Mutations in an antibody Fv against a phage gp6-like connector protein

The target was a phage gp6-like head-tail connector protein from Mycobacteriaceae, possibly a single domain of it.

Target sequence: MAAVTATQLGAYLNRTLNTTQADAVITMVTSLAESYTRGVGFTDHIPNSEIAAVVLGASARVISNARGLEFSEQYGPQSVAFHAAFGSWTVAEVFCLNRFRRRSA

Starting Fv: VH: EVQLVESGGGLVQPGGSLRLSCAASGFLFYYRPMTWVRQAPGKGLEWVSYISPKSKTIYYADSVKGRFTISRDNSKNTLYLQMNSLRAEDTAVYYCARNGYYSPRPVLDVWGQGTLVTVSS VL: DIQMTQSPSSLSASVGDRVTITCQASQDINKYLNWYQQKPGKAPKLLIYDASSLHTGVPSRFSGSGSGTDFTFTISSLQPEDIATYYCQQSYSSRLTFGQGTKVEIK

This is the structural model for those sequences.
Amino acid sequence: MAAVTATQLGAYLNRTLNTTQADAVITMVTSLAESYTRGVGFTDHIPNSEIAAVVLGASARVISNARGLEFSEQYGPQSVAFHAAFGSWTVAEVFCLNRFRRRSA
Amino acid sequence: EVQLVESGGGLVQPGGSLRLSCAASGFLFYYRPMTWVRQAPGKGLEWVSYISPKSKTIYYADSVKGRFTISRDNSKNTLYLQMNSLRAEDTAVYYCARNGYYSPRPVLDVWGQGTLVTVSS
Amino acid sequence: DIQMTQSPSSLSASVGDRVTITCQASQDINKYLNWYQQKPGKAPKLLIYDASSLHTGVPSRFSGSGSGTDFTFTISSLQPEDIATYYCQQSYSSRLTFGQGTKVEIK
């Protein structure tokens, strides 16, 4: 079990990334996934492998949609700039995350 | 702007105690591991302690283990270092640092300005 | 603990010179080595993580290489603003350790 990283994201996208931006995006997407599952599937804010795959893919989408926008981790994932680039969870992402949401009682 | 600000340093006698604070802003503090690093005057950097985001994993350098306690209050965005049984060799500037998510292993990407602790009779 | 040995302890070079600093680990640390720059009176600043990955905003004249036990940090063309002490730091172990530092000055 390991956090999604800027190195991993760069490899996934086959691109050199702005590391500060990638780090902020990963943190914000991870926080959204943890909020969605209400902590299920996370240990010390680190996702299991299934949720990590979702976080990686969604982070890649945010980076690809940024179009030069700069994100501030300070305002979190609800900021206008981040929300515009994130959009919403895809159907496939929701399918994965819901498996962990239904386990919270 | 990401910022870390240490406070609580000062002059203390050997055997005394101090509590350092590190106020964090501009990032999701509760999602970040944190680290203390110190630097004695004119010397190199020495890692002191690490704490995971929910305090589940904590590590100490041998030189401080049993005397120093790292902790955090995520509701206050504050990292702490309780230093007890202080010795002259603990005299240093103490930095708090944030771990970034660049690597599977710790990378200290943001540092505070440091706070000076002087242990002298 | 994993000991990190830097060479040299200090160096003096002219503007435009190529500067090379080495860092040796007491055991195999894979690629988990970071490089920091510390200017006088300031906190350290991350330059390079995982041996060779350049942090955003760091000039391209800085580079790093190596794996295992032997690592190299290079400034391809020394600039006046590069006067600082440089530290390697291993992250392979949960107990982080730094090299002793290399002070870089202009002749």
């Amino acid at each position: 079990m390991a956090a999604v990283t800027a190195t991993q994201l760069g490899a996934y996208l086959n691109r050199t990334l702005n590391t500060t931006q990638a780090d902020a995006v990963i943190t914000m997407v991870t926080s959204l996934a943890e909020s969605y599952t209400r902590g299920v599937g996370f240990t010390d804010h680190i996702p299991n492998s299934e949720i990590a795959a979702v976080v990686l893919g969604a982070s890649a989408r945010v980076i690809s949609n940024a179009r030069g926008l700069e994100f501030s981790e300070q305002y979190g994932p609800q900021s206008v700039a981040f929300h515009a680039a994130f959009g919403s969870w895809t159907v496939a992402e929701v399918f994965c995350l819901n498996r962990f949401r239904r386990r919270s009682a | 702007e990401v910022q870390l600000v240490e406070s609580g340093g000062g002059l203390v006698q050997p055997g005394g105690s101090l509590r350092l604070s590190c106020a964090a802003s501009g990032f999701l503090f509760y999602y970040r591991p944190m680290t203390w690093v110190r630097q004695a005057p004119g010397k190199g950097l020495e890692w002191v302690s690490y704490i995971s985001p929910k305090s589940k994993t904590i590590y100490y350098a041998d030189s401080v283990k049993g005397r120093f306690t790292i902790s955090r209050d995520n509701s206050k965005n504050t990292l702490y270092l309780q230093m007890n049984s202080l010795r002259a060799e603990d005299t240093a500037v103490y930095y708090c640092a944030r771990n970034g998510y660049y690597s599977p292993r710790p990378v200290l990407d943001v540092w505070g300005q440091g706070t000076l602790v002087t242990v002298s009779s | 603990d994993i000991q990190m040995t830097q060479s040299p302890s200090s160096l003096s070079a002219s503007v435009g010179d190529r500067v090379t600093i080495t860092c040796q680990a007491s055991q195999d640390i894979n690629k988990y080595l970071n490089w920091y720059q510390q200017k006088p009176g300031k906190a350290p600043k991350l330059l390079i993580y995982d041996a060779s990955s350049l942090h955003t905003g760091v000039p391209s004249r800085f580079s790093g290489s190596g794996s295992g036990t032997d690592f190299t940090f290079t400034i391809s063309s020394l600039q006046p603003e590069d006067i600082a002490t440089y530290y390697c730091q291993q992250s392979y172990s949960s107990r982080l350790t730094f090299g002793q530092g290399t002070k870089v000055e202009i002749k």

The site ran along the target's helix from T19 to E34, flanked by A3 to T7, the loop containing D44 and H45, and E73 and Q74. Binder residues carry the label VH or VL and are numbered sequentially along each chain. All structures and effects on binding described here came from prediction, not from laboratory measurement.

1. VH G26P with VL L54E was computed to be about neutral. In CDR-H1, proline kept the glycine's backbone hydrogen bond to target Q74 and added packing against it. VL position 54 only grazed target T19 as either residue. The starting design remained the current lead.

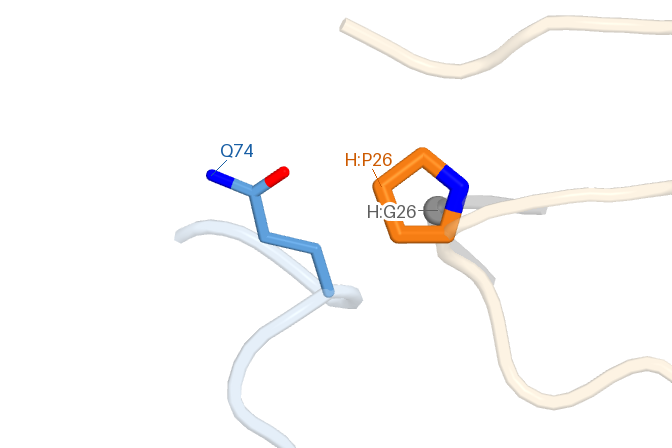
VH G26P beside target Q74, with the old side chain in gray, the new one in orange and target residues in blue. Here and below, any dashes link polar atoms that lie close in one sampled model; only those that persist from model to model count as bonds in the text.

2. VH G100A with VL D50G scored far below the current lead, and no reliable complex was predicted. VH G100, in CDR-H3, had made only glancing contact with target D23, as had VL D50 with target T7. These contacts did not explain the loss, although exchanging glycines can alter loop conformation.

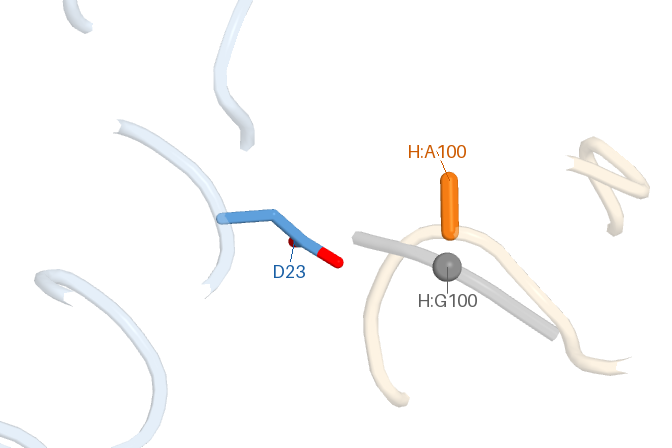
VH G100A near target D23.

3. VH Y31D/S103L brought a large predicted loss and left the binding mode uncertain. VH Y31 had packed against target T27, S31 and H45 and hydrogen-bonded to E34, whereas VH S103 only skimmed target T5. Aspartate would remove the ring and bring negative charge toward E34, a plausible but untested cause.

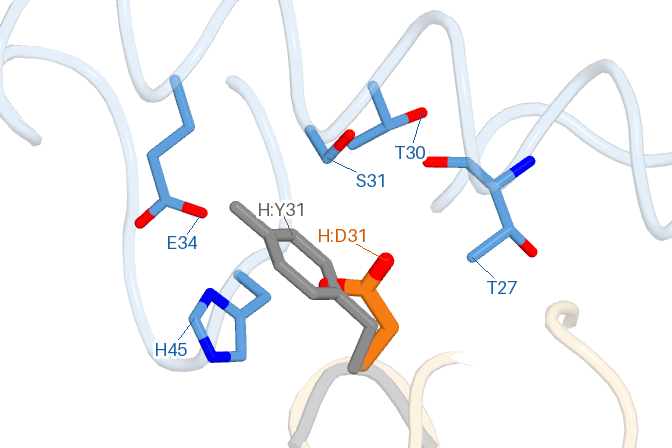
VH Y31D, laid onto the earlier pose, with target T27, T30, S31, E34 and H45.

4. VH Y31W/Y102F was expected to reduce affinity sharply, and the Fv could not be placed with confidence. VH Y102 had packed on target T19 and D23 while its backbone bonded to T7. Both replacements stayed aromatic but lacked the hydroxyl, and tryptophan added bulk. Either could have been responsible.

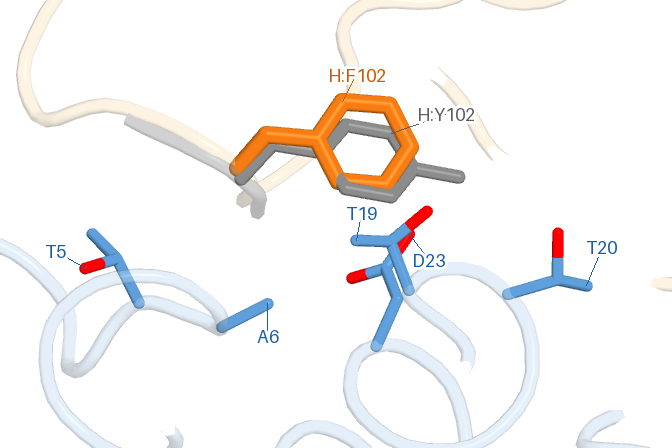
VH Y102F with target T5, A6, T19, T20 and D23.

5. VH L28D was computed to be strongly unfavorable, yielding no dependable complex. This CDR-H1 leucine had packed against target T27 and E73, with a backbone hydrogen bond to E73. Aspartate probably sacrificed nonpolar packing while placing one carboxylate beside another.

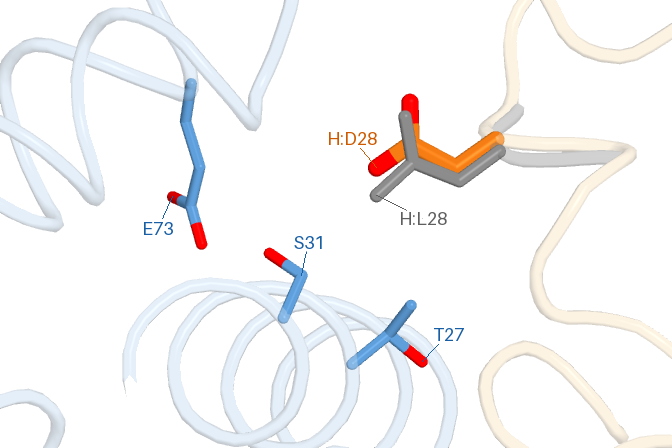
VH L28D with target T27, S31 and E73.

6. VH S52F/G100N scored far below the current lead, with no credible binding mode. In CDR-H2, VH S52 had hydrogen-bonded to target D44, which a bulky phenylalanine side chain cannot do. The simultaneous loss of VH G100, next to target D23, prevented a firm attribution.

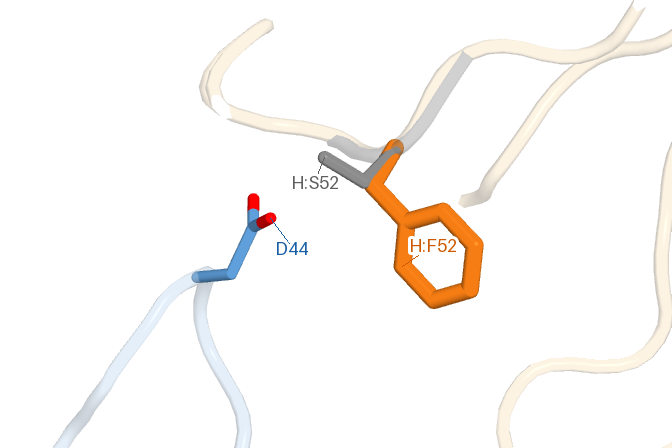
VH S52F, laid onto the earlier pose, beside target D44.

7. VH P53K with VL Y49N gave a large predicted loss and no trustworthy placement of the Fv. The CDR-H2 proline had rested on target H45, and the VL framework tyrosine on target T19. Replacing both rings with polar side chains may have weakened two separate patches.

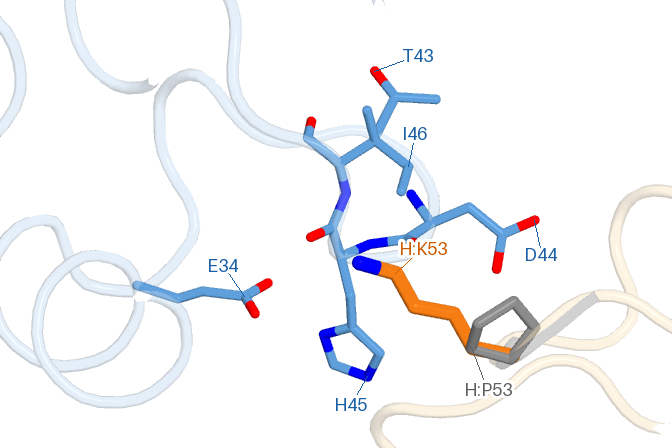
VH P53K, laid onto the earlier pose, with target E34, D44 and H45.

8. VH R32K/P104E was expected to enhance affinity and became the current lead. In CDR-H1, lysine retained the arginine's salt bridges to target D23 and E73, exchanging a hydrogen bond with T27 for packing. VH position 104 stayed at the fringe, near target T5. The compact lysine tip may have fitted better between the two acids, but the mutations were not separated.

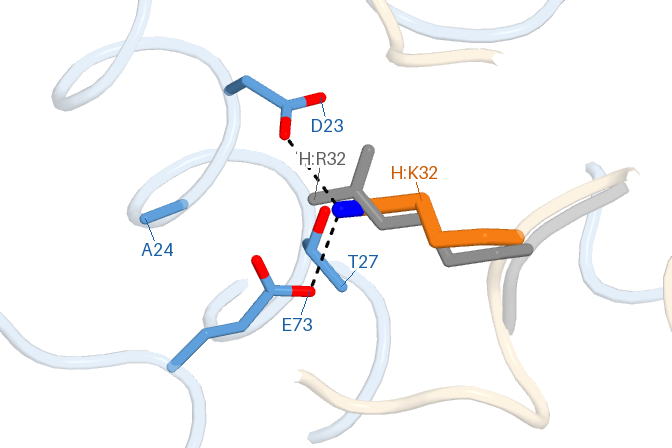
VH R32K with target D23, T27 and E73.

9. VH Y102D was computed to be highly unfavorable, and no reliable complex emerged. The tyrosine had covered target T19 and D23. Aspartate offered little packing surface and would probably have been repelled by D23.

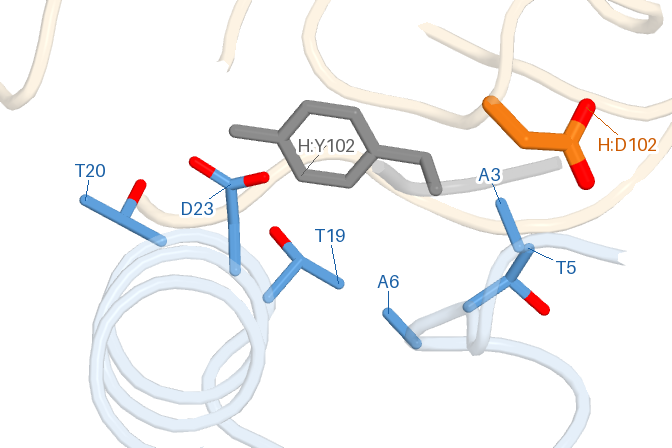
VH Y102D, laid onto the earlier pose, with target A6, T19 and D23.

10. VH K54N/G100R scored far below the current lead, leaving the binding mode unresolved. In CDR-H2, VH K54 had formed a salt bridge with target E34, packed on D44 and H45, and bonded to D44 through its backbone. Asparagine lacked its reach and charge, while arginine may have crowded the space at VH G100.

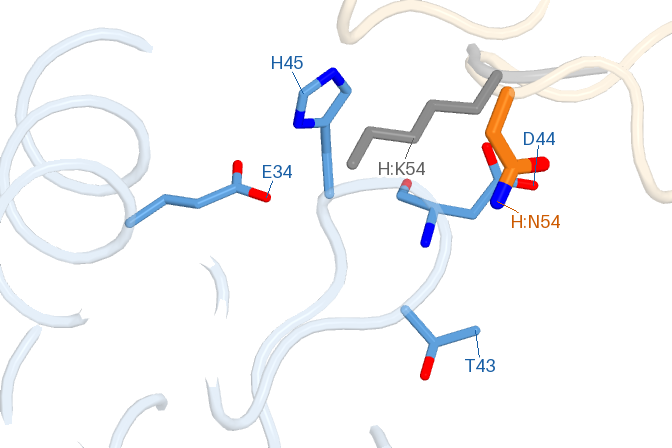
VH K54N, laid onto the earlier pose, with target E34, D44 and H45.

11. VH G100N/Y102V produced a large predicted loss. Asparagine gained packing and a hydrogen bond with target D23. Valine kept the backbone bonds to target T7 and packed on A6 and T19, but no longer on D23. Elsewhere, VH L28 lost its packing on target E73. The new contacts evidently did not compensate, perhaps because valine was too short or the loop needed its glycine.

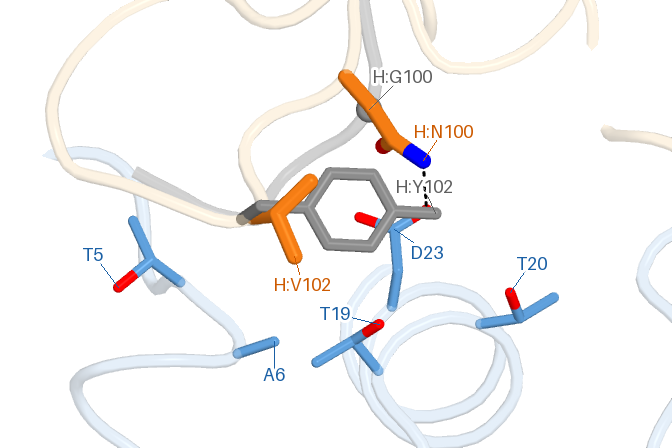
VH G100N/Y102V with target A6, T19 and D23.

12. VH R98K/Y102L was computed to be favorable and became the current lead, retaining R32K/P104E. In CDR-H3, VH R98 had by then formed salt bridges with target D23 and E73, and lysine kept only the first. Leucine preserved the tyrosine's packing on target T19 and D23 and its backbone bonds to T7, so an aromatic ring was not essential. VH K32 gained a hydrogen bond to target T27, while VL T56 lost some bonding to target T19. The source of the gain was unclear.

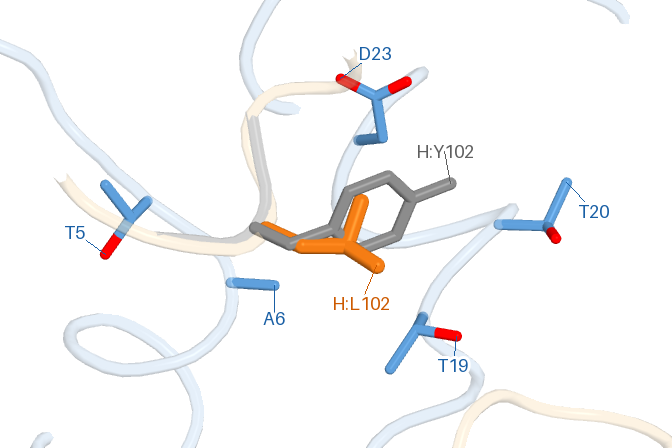
VH Y102L with target A6, T19 and D23.

13. VH Y31H/T57S was expected to reduce affinity. Histidine still packed on target T27, S31 and H45, but lost the tyrosine's contact with target T30 and its hydrogen bond to E34. VH position 57 remained marginal to target D44, so the shorter reach of histidine seemed the likelier cause.

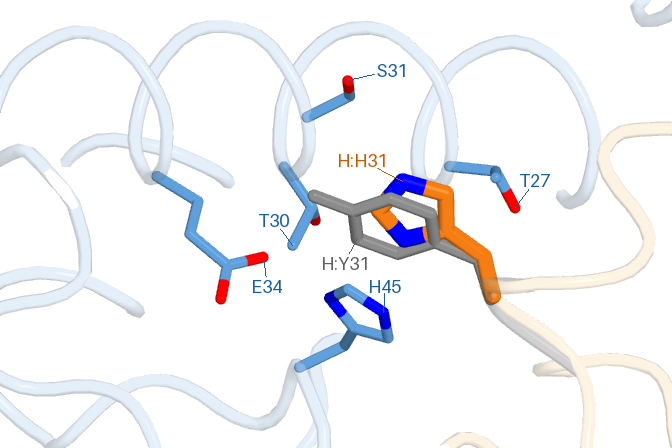
VH Y31H with target T27, T30, S31, E34 and H45.

14. VH Y30T gave a predicted gain and was carried forward as the current lead. The CDR-H1 tyrosine had packed on target H45 and bonded to it through the backbone, whereas threonine scarcely reached it. VH P53 gained packing on target D44, and VH K54 lost its salt bridge to target E34. The smaller residue may have let CDR-H2 settle against the target loop, although the contacts alone did not establish this.

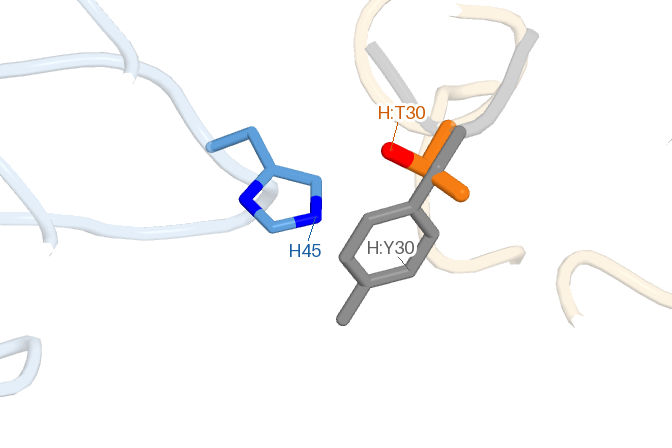
VH Y30T beside target H45.

15. VH L28H/L102T scored below the current lead. Histidine kept the leucine's packing on target T27 but lost its contacts with M28 and E73. Threonine preserved the backbone bonds to target T7 but gave up packing on T19 and D23. New packing by VH Y101 on target I26 and T27 apparently did not make up for the two leucines.

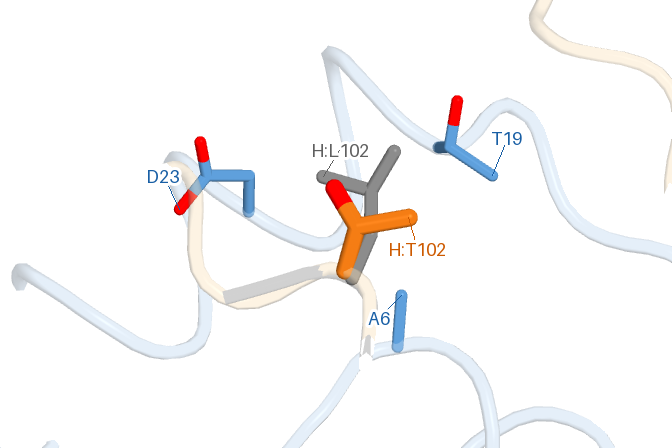
VH L102T with target A6, T19 and D23.

The best design was variant 14, carrying VH Y30T/R32K/R98K/Y102L/P104E and an unchanged VL. It scored far above the starting Fv, and its interface was predicted with confidence.

Final Fv: VH: EVQLVESGGGLVQPGGSLRLSCAASGFLFTYKPMTWVRQAPGKGLEWVSYISPKSKTIYYADSVKGRFTISRDNSKNTLYLQMNSLRAEDTAVYYCAKNGYLSERPVLDVWGQGTLVTVSS VL: DIQMTQSPSSLSASVGDRVTITCQASQDINKYLNWYQQKPGKAPKLLIYDASSLHTGVPSRFSGSGSGTDFTFTISSLQPEDIATYYCQQSYSSRLTFGQGTKVEIK

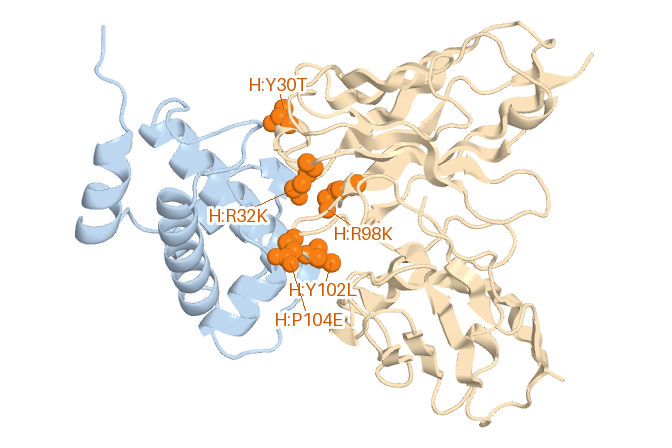
The final complex, with the target in pale blue, the binder in pale orange and side chains differing from the start as orange spheres.

The predictions favored positive charge facing target D23 and E73, supplied by lysines at VH 32 and 98. Around the target's helix, they favored leucine at VH 28, tyrosine at VH 31 to reach E34, and a side chain at VH 102 that covered T19 and D23, such as leucine or tyrosine. VH S52, P53, K54 and K56 held the target's D44 and H45 loop, with threonine preferred over tyrosine at nearby VH 30. Backbone bonds from VH 101 and 102 anchored target A6 and T7, while VL Y49, H55 and T56 surrounded target T19.

The predictions argued against aspartate beside the target's acids, as at VH 28 and 102, and against short side chains at VH 102. They also favored keeping VH G100, since every variant replacing it suffered a large predicted loss, though always alongside a second mutation.